The target was a STAS domain-containing protein from Flavobacteriaceae.

Target sequence: MALQVKIQNQMLEVLGELTSENTLILKDHLDNFLNEFDNIILNLENVTVLEESSAITMEQMYLEYIQNRKGIQIIGKQNQHIAGVMKQTKTSYILCNDRV

Starting nanobody, numbered sequentially along the chain: QVQLQESGGGLVQTGGSLRLSCKASGRISDITAVAWSRQAPGKQREFVASIDWAFGFPYYSGSVKGRFTVSRDNAKETVYLQMNDLKPEDSAVYYCAANTGFVSLYSDEGYDYWGRGTQVTVSS

Computed backbone of the complex, before any changes:
């Protein structure tokens, strides 16, 4: 299944399922962006399924970007489709409280 | 709505180069990405490359990576496909496509607006 995205105003919106395989593709895109720009908003509100391994990978990406002083805001706290997995993996803390 | 017109196709020898253009018109400010796809006779259409509209990041199929380069000229509203080291297997009608909603960056899924195509023929 191909990863579908919408990119506008330094926001990357993700549509569909985040699996271990396509999360690595998402990482490559974010890496490319953050090599050229200091900030991006990753919007998970349209994610319908999140695998546990994907949540862990996103946490690792988030921590790597913060350590390297890259500005990433991840929104998706209103998305019930991902809330359970992120609570179980203890990764919910990476989600921003407000939408931008 | 968005309108697209390809140009630059033609006949070229194996190992040669060709540059395709895709001119976009209409409501182009809302485009998410532009993709190039190709279709050889009797084959399914296949993704070649794409470029996001906002930042210009390119994406390639495995079969063309390293040989083809996609780029965008914002001032002229044109997307280019530079094709180097061409092989007979690259012979096809090349289409450009665009959409203003969600798109795939690594396939031609999610593209609603399509050009008429331009023929590329690579002779051995």
């Amino acid at each position: 299944m191909a990863l579908q995205v919408k990119i506008q105003n330094q926001m990357l919106e993700v549509l569909g399922e985040l699996t271990s395989e396509n999360t690595l593709i998402l990482k490559d895109h974010l890496d490319n962006f953050l090599n050229e720009f200091d900030n991006i908003i990753l919007n998970l509100e349209n994610v319908t399924v999140l695998e546990e391994s994907s949540a862990i990978t996103m946490e690792q990406m988030y921590l790597e970007y913060i350590q390297n002083r890259k500005g990433i805001q991840i929104i998706g706290k209103q998305n019930q489709h991902i809330a359970g997995v992120m609570k179980q993996t203890k990764t919910s803390y990476i989600l921003c409280n407000d939408r931008v | 709505q968005v309108q697209l017109q390809e140009s630059g196709g033609g006949l070229v020898q194996t190992g040669g180069s060709l540059r395709l253009s895709c001119k976009a018109s209409g409501r182009i400010s809302d485009i998410t990405a532009v993709a190039w796809s190709r279709q050889a006779p009797g084959k399914q259409r296949e993704f070649v490359a794409s470029i996001d509209w906002a930042f210009g990041f390119p994406y390639y199929s495995g079969s063309v990576k390293g040989r083809f380069t996609v780029s965008r000229d914002n001032a002229k509203e044109t997307v280019y496909l530079q094709m180097n080291d061409l092989k007979p297997e690259d012979s096809a009608v090349y289409y450009c496509a665009a959409n203003t909603g969600f798109v795939s960056l690594y396939s031609d899924e999610g593209y609603d607006y399509w050009g008429r195509g331009t023929q590329v023929t690579v002779s051995s």

All structures and effects described here were computed, and none has been confirmed by experiment.

Phe102Ser, in CDR3 of the binder, was predicted to bind far worse than the starting design, which served as the incumbent. The phenylalanine had lain against Val5, Lys6, Glu13 and Leu15 in the target's strands, and the serine mutant could not be placed reliably on the target. A small hydroxyl side chain presumably left uncovered the surface that the ring had buried.

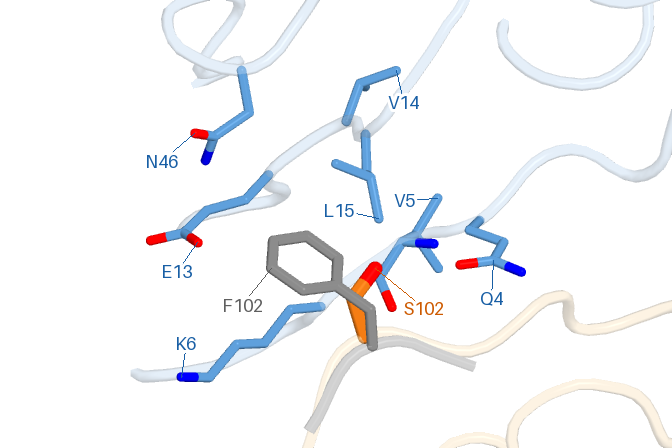
Phe102Ser superimposed on the earlier pose near target Val5, Lys6, Glu13 and Leu15, with the old side chain gray, the new one orange and target residues blue. Each close-up shows one of several predicted models, with close polar atoms joined by dashes; some don't hold up in repeat predictions, and the text doesn't count them.

The complex with the Val103Asn mutant was modelled as much less tightly bound than the incumbent. Binder Val103 had formed a main-chain hydrogen bond with target Val5, and no dependable pose remained after the substitution. Asparagine has the same backbone groups, so the effect was probably indirect: β-branched valine favors the extended conformation suited to pairing with a strand, whereas asparagine does so less.

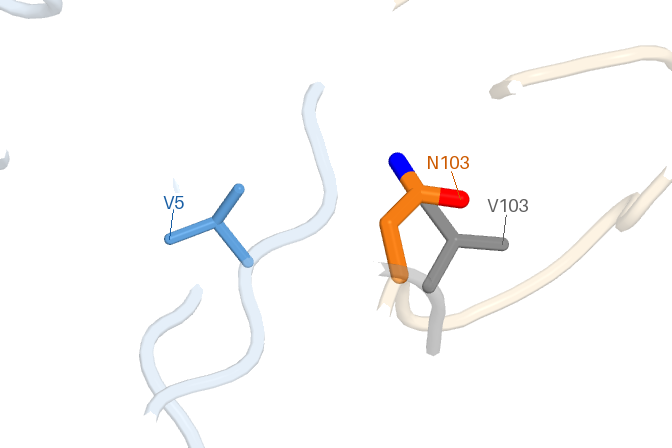
Val103Asn beside target Val5.

With Leu105Tyr, the predicted association was far looser. The binder's CDR3 leucine had rested on target Val5, an aliphatic pairing, while the tyrosine mutant had no well-defined position on the target. The longer, rigid ring and its hydroxyl may have fitted this site poorly.

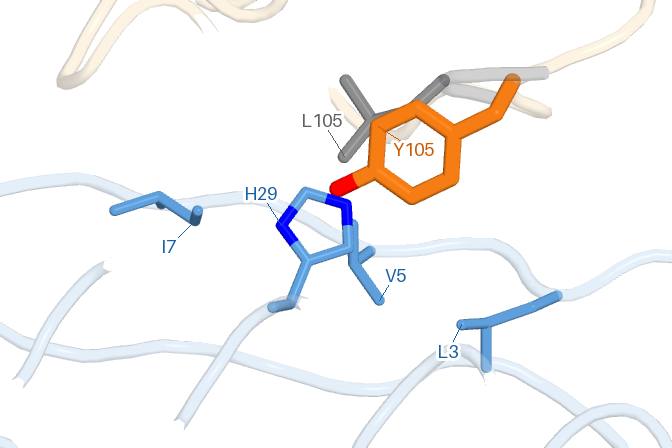
Leu105Tyr among target Leu3, Val5, Ile7 and His29.

Leu105Asn likewise produced much weaker computed binding than the incumbent, and again the pose was uncertain. Asparagine is close to leucine in size but offers an amide to the nonpolar side chain of target Val5. Together, the two substitutions suggested that this position needed both moderate size and hydrophobic character.

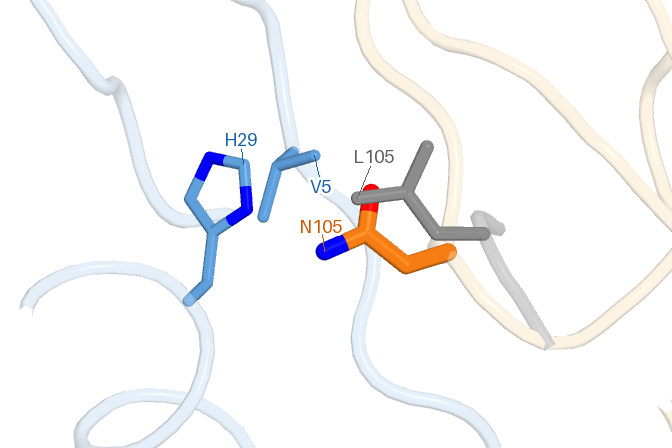
Leu105Asn overlaid on the earlier pose, with target Val5 and His29.

Gly101Phe amounted to a loss in predicted binding. This CDR3 glycine had only grazed target Val5 and Lys6, and the mutant yielded no trustworthy arrangement in which to judge the ring's contacts. There may have been little room for a side chain, or the loop may have relied on glycine's conformational freedom.

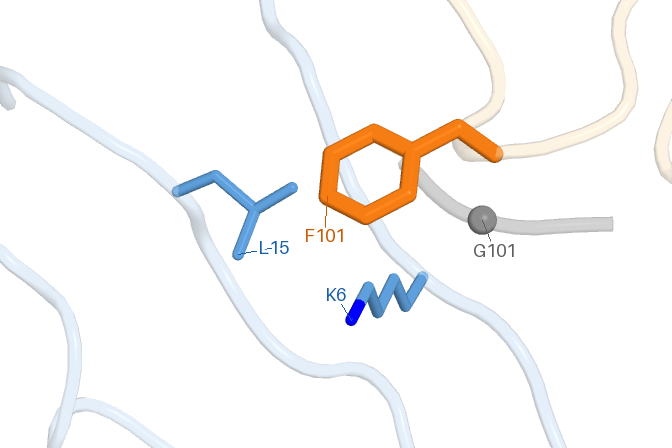
Gly101Phe near target Lys6 and Leu15.

For the Phe102Ile mutant, the computed verdict was strongly detrimental. Where the binder's ring had spanned target Val5, Lys6, Glu13 and Leu15, isoleucine supported no reliable docking. Since this substitution preserved hydrophobicity and serine had also fared badly, the breadth and flatness of the ring appeared to matter.

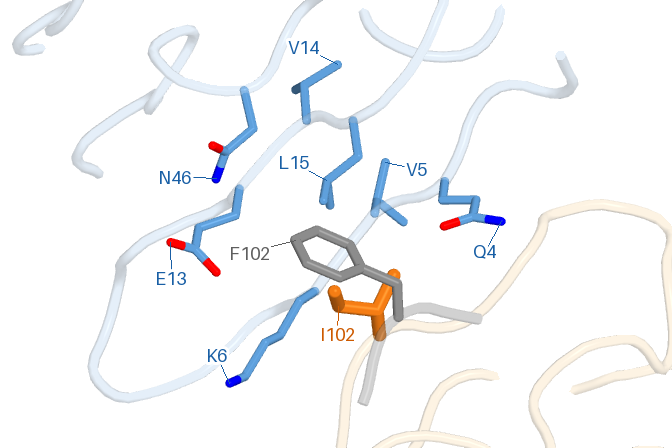
Phe102Ile against target Gln4, Val5, Lys6, Glu13, Val14, Leu15 and Asn46.

Given Thr32Arg and Tyr106Phe together, the binder was predicted to bind far worse. Thr32 in CDR1 had lightly brushed target Val5, Lys6 and Ile7, and Tyr106 in CDR3 had leaned on Ile25 of the target helix. The mutant's placement was unresolved. A long cation near target Lys6 could have been unfavorable, as could removal of the tyrosine hydroxyl, but the two effects were not separable.

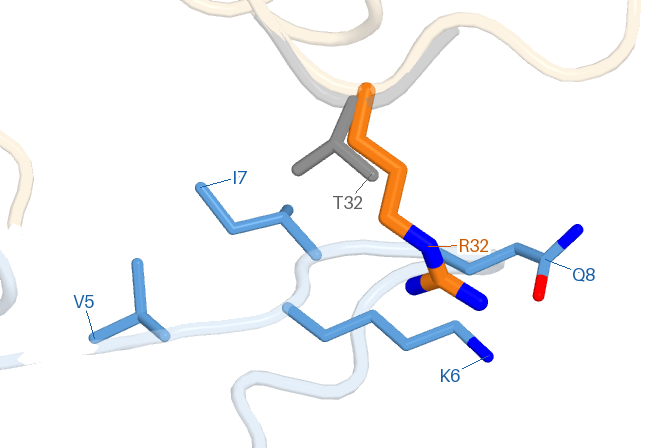
Thr32Arg laid onto the earlier pose beside target Val5, Lys6, Ile7 and Gln8.

The complex with the Phe55Tyr/Thr100His mutant was predicted to be tighter, and this design became the incumbent. In CDR2, Phe55 had packed against target Ile7, Gln10, Phe33 and Phe37. Tyrosine kept the three hydrophobic partners and formed a hydrogen bond to the Gln10 backbone, a plausible advantage at a nonpolar patch with a polar rim. Binder position 100, in CDR3, made only marginal contact with target Lys6 before and after. Neither substitution was tested alone, so the gain belonged to the pair.

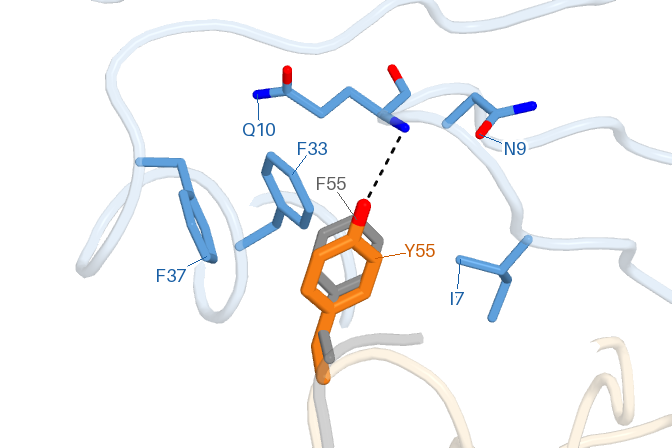
Phe55Tyr with target Ile7, Asn9, Gln10, Phe33 and Phe37.

With Phe102Ile introduced into this incumbent, the modelled complex was much more loosely bound. The binder's phenylalanine had by then reached target Gln4 as well as Val5, Lys6, Glu13 and Leu15, and its replacement again left the pose in doubt. The two retained substitutions evidently did not compensate for the ring.

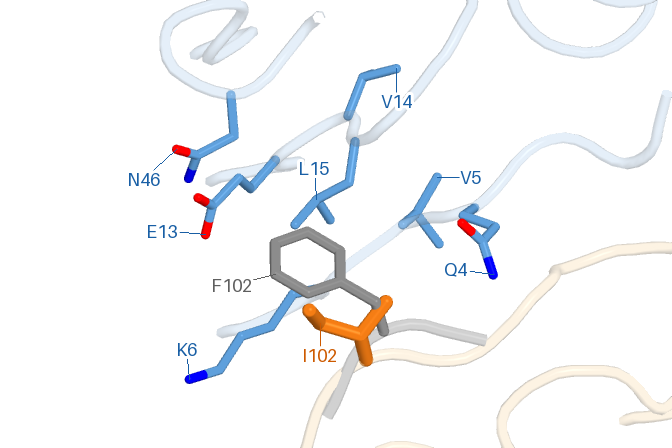
Phe102Ile facing target Gln4, Val5, Lys6, Glu13 and Leu15.

Phe57Tyr and Tyr59Leu, both in CDR2, gave looser predicted binding than the incumbent. Tyr57 preserved the phenylalanine's contacts with target Asn32 and Phe33 and added His29. Leu59 still touched target His29 but could not make the tyrosine's hydrogen bond to it. Elsewhere, binder Leu105 gained packing and a main-chain hydrogen bond with target Leu3, while binder Phe102 lost target Gln4. The missing bond to His29 may have contributed, although neither substitution was isolated.

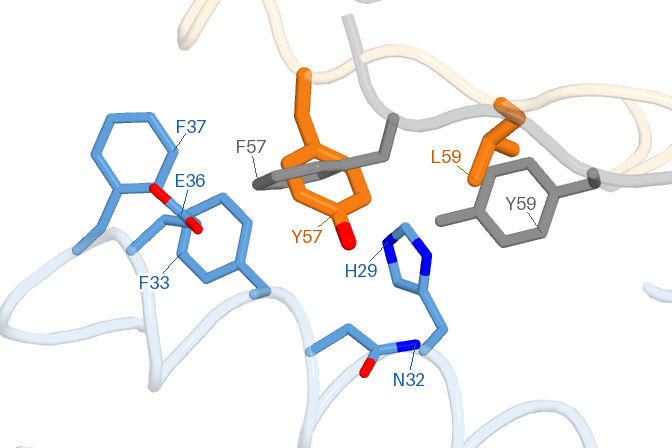
Phe57Tyr and Tyr59Leu alongside target His29, Asn32, Phe33, Glu36 and Phe37.

Asp52Pro represented a gain in predicted binding and was carried forward. The CDR2 aspartate had scarcely met target Ile7 and His29, whereas proline packed against His29. Binder Thr32 settled onto target Val5 and Ile7, and binder Tyr55 acquired a hydrogen bond to His29 while leaving Phe37. Proline may have helped by stiffening the loop and removing a charge near a nonpolar surface. Binder Tyr59 lost both its packing and its hydrogen bond with target His29, so that bond was apparently dispensable in this setting.

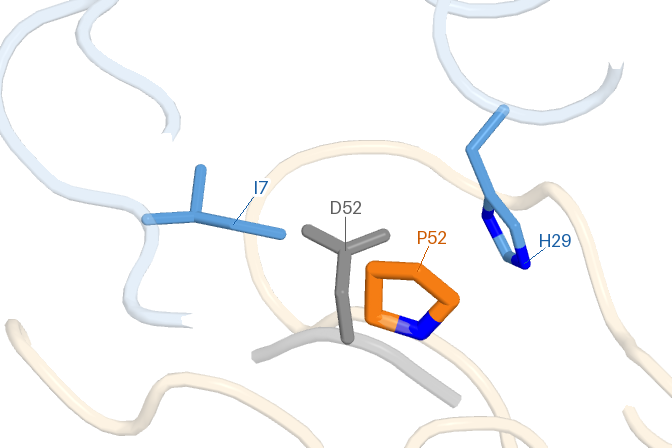
Asp52Pro next to target Ile7 and His29.

The Ser104Lys/Tyr106Arg mutant was judged highly detrimental to predicted binding. In the incumbent's CDR3, Ser104 had skimmed target Ala2, Leu3 and Gln4, while Tyr106 had contacted target Ala2, Leu3, Asn22 and Ile25 and hydrogen-bonded to the Leu3 backbone. No credible pose emerged for the mutant. Two flexible cations were probably ill suited to this largely nonpolar region, though their separate contributions were unknown.

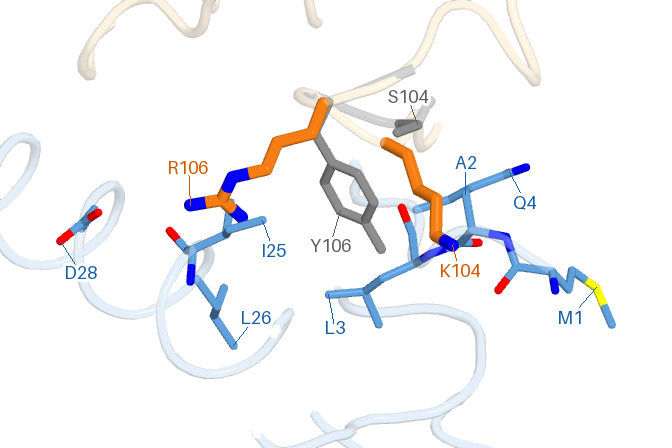
Ser104Lys and Tyr106Arg superimposed on the earlier pose, with target Ala2, Leu3, Gln4, Ile25 and Asp28.

As for Tyr55Ala combined with Tyr106Phe, the binder ended up far weaker in the prediction. Tyr55 had covered target Ile7 and Phe33 and bonded to His29, and Tyr106 had held the contacts just described, including its bond to the target Leu3 backbone. The mutant could not be positioned with confidence. It lacked a whole ring at one site and a hydroxyl at the other, and either loss could have mattered.

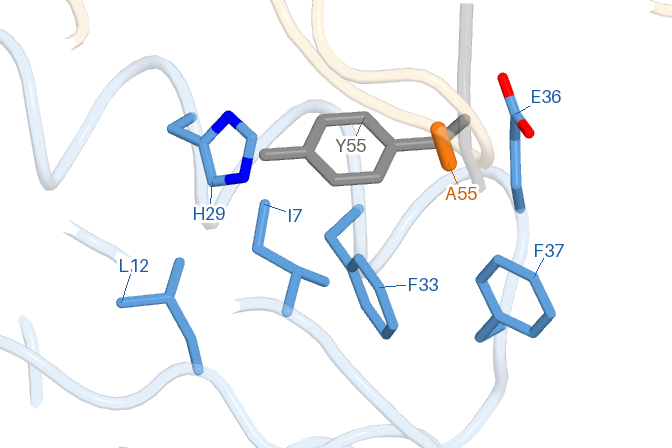
Tyr55Ala among target Ile7, Leu12, His29, Phe33, Glu36 and Phe37.

The complex with the Ala54Glu mutant was computed to bind more tightly, making it the next incumbent. The CDR2 alanine had hardly reached target Ile7 and Phe37. Glutamate extended along target Ile7, Gln8, Asn9 and Phe33 and hydrogen-bonded to the backbone of Asn9 and Gln10. Its methylenes offered packing surface, and its carboxylate was well suited to accept bonds from a loop's backbone amides, which likely explained the gain.

In the same mutant, binder Tyr59 recovered its packing and hydrogen bond with target His29 and added a bond to Asn32. Binder Tyr55 gave up its bond to His29, and binder Thr32 and Phe57 lost contact with target Val5 and Asp28, respectively.

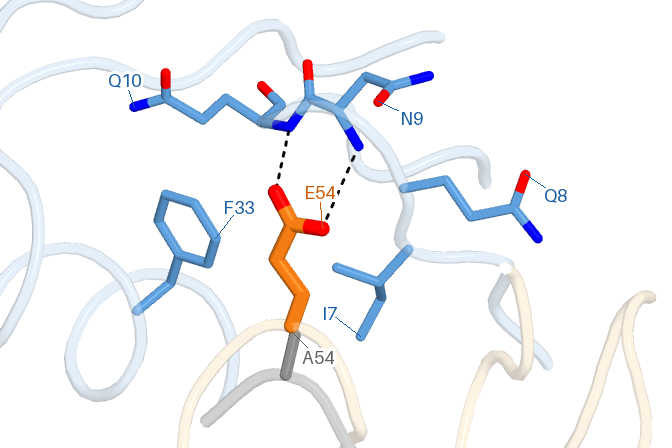
Ala54Glu with target Ile7, Gln8, Asn9, Gln10 and Phe33.

With Asp30Asn and Phe102Ile, the complex appeared far looser in the model, and its arrangement was uncertain. Asp30 in CDR1 had bonded to target Gln8 through its backbone, which asparagine could in principle also do. Binder Phe102 had covered target Gln4, Val5, Lys6, Glu13, Val14, Leu15 and Asn46. Phe102Ile had been damaging alone in earlier designs and was the likelier cause, leaving the effect of Asp30Asn undetermined.

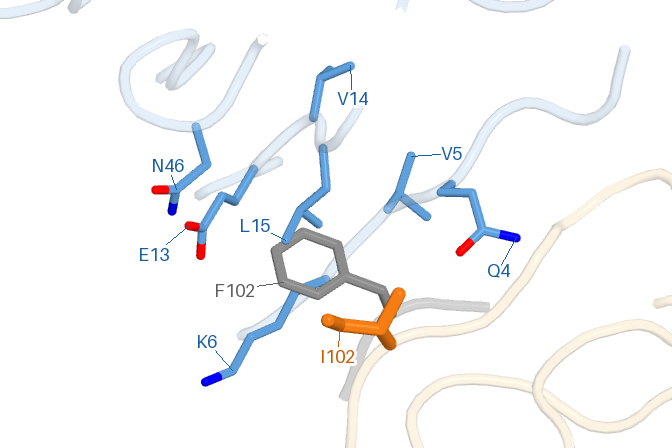
Phe102Ile beside target Gln4, Val5, Lys6, Glu13, Val14, Leu15 and Asn46.

Gly56Ala and Gly101Arg in the binder produced much looser predicted binding than the incumbent. The backbone of Gly56 in CDR2 had hydrogen-bonded to target Glu36, whereas alanine kept no consistent contact. Arg101, like the glycine, only grazed target Val5 and Lys6. Binder Thr32 lost target Ile7, and binder Glu54 lost target Phe33 and its bond to Gln10. Either glycine may have permitted a loop shape that its replacement disfavored, but the pair could not be disentangled.

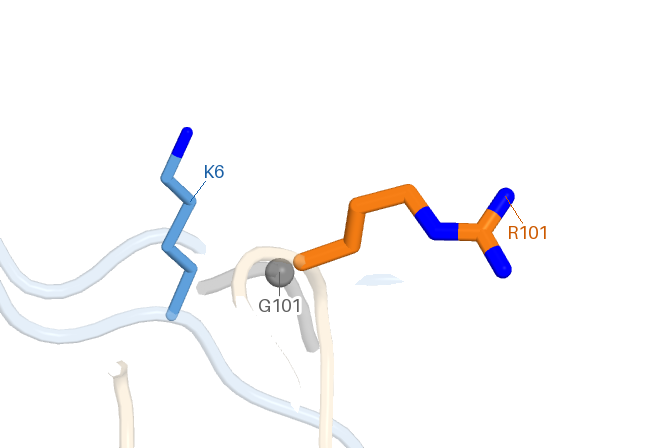
Gly101Arg near target Lys6.

Tyr55Gln proved a large loss for predicted binding. The binder's tyrosine had packed against target Ile7, Asn32, Phe33 and Phe37, of which glutamine retained only Phe37. Although binder Pro52 gained contact with target Ile7, binder Thr32 lost it, and binder Glu54 lost target Gln8 and its bond to Asn9. Consistent with the alanine-containing mutant, this suggested that a ring was needed to fill the space between the target's strand and helix, and that hydrogen-bonding capacity could not replace it.

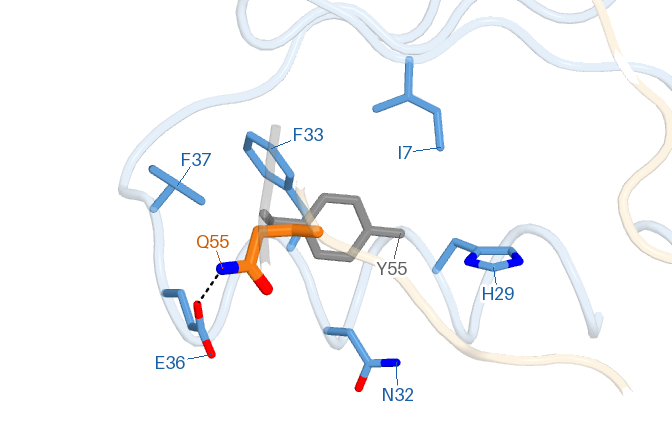
Tyr55Gln amid target Ile7, His29, Asn32, Phe33, Glu36 and Phe37.

The computed verdict on the Thr32Ile mutant was strongly unfavorable. The CDR1 threonine had packed against target Lys6 and Ile7, while isoleucine touched Lys6 and Gln8. Binder Glu54 lost packing with target Asn9 and Phe33, and binder Tyr55 lost target Asn32. The extra bulk or missing hydroxyl may have shifted the neighboring CDR2, in keeping with the poor result for the mutant carrying arginine here.

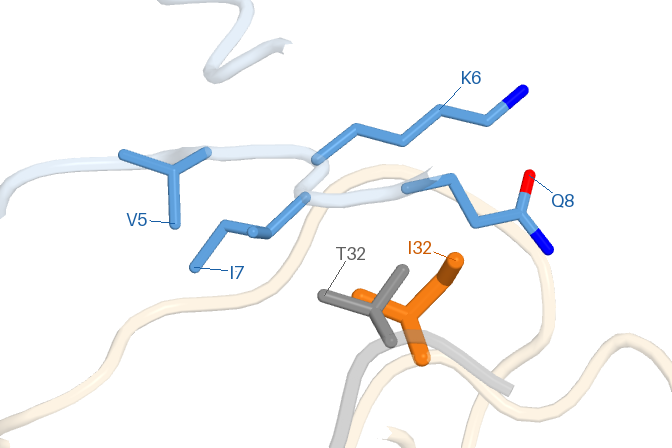
Thr32Ile alongside target Val5, Lys6, Ile7 and Gln8.

The best design overall carried Asp52Pro, Ala54Glu, Phe55Tyr and Thr100His. It was predicted to bind far better than the starting nanobody, with a confidently modelled interface.

Final sequence: QVQLQESGGGLVQTGGSLRLSCKASGRISDITAVAWSRQAPGKQREFVASIPWEYGFPYYSGSVKGRFTVSRDNAKETVYLQMNDLKPEDSAVYYCAANHGFVSLYSDEGYDYWGRGTQVTVSS

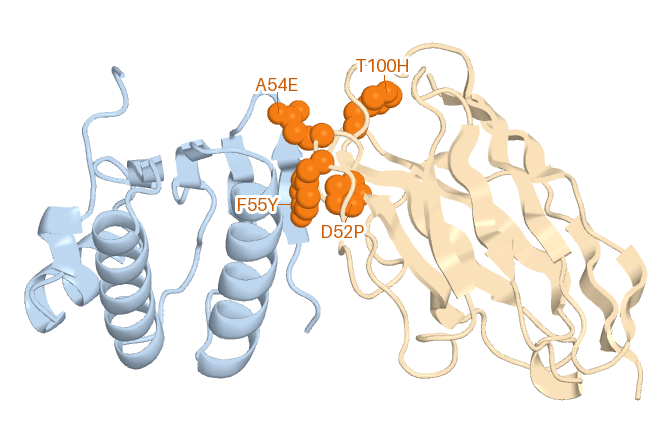
The whole final complex, with the target pale blue, the binder pale orange and side chains that differ from the start shown as orange spheres.

Overall, the predictions favored a binder that gripped the target's N-terminal strand and the adjacent helix with two aromatic anchors. Binder Phe102 covered the strand surface around target Val5, Lys6, Glu13 and Leu15, while binder Tyr55 bridged target Ile7, Phe33 and Phe37. Target Val5 was best served by valine at binder position 103, pairing with its backbone, and leucine at 105, packing against it. In CDR2, the predictions preferred proline at 52 and glutamate at 54, the latter bonding to the backbone of the target's Asn9–Gln10 loop.

Supporting contacts in the final model included binder Tyr59 with target His29 and Asn32, binder Phe57 with Asn32, and binder Tyr106 with Ile25, Asp28 and His29. The binder's backbone also bonded to target Gln8 at Asp30 and His100, and to target Glu36 at Gly56. The individual importance of these contacts was not established.

The predictions argued against nonaromatic replacements at binder positions 55 and 102, asparagine at 103 or 105, tyrosine at 105, and added bulk at Thr32 or Gly101. Mutants that introduced lysine or arginine or altered Gly56 or Tyr106 also fared poorly, although each carried a second substitution, so these positions and charges warranted caution without being individually implicated.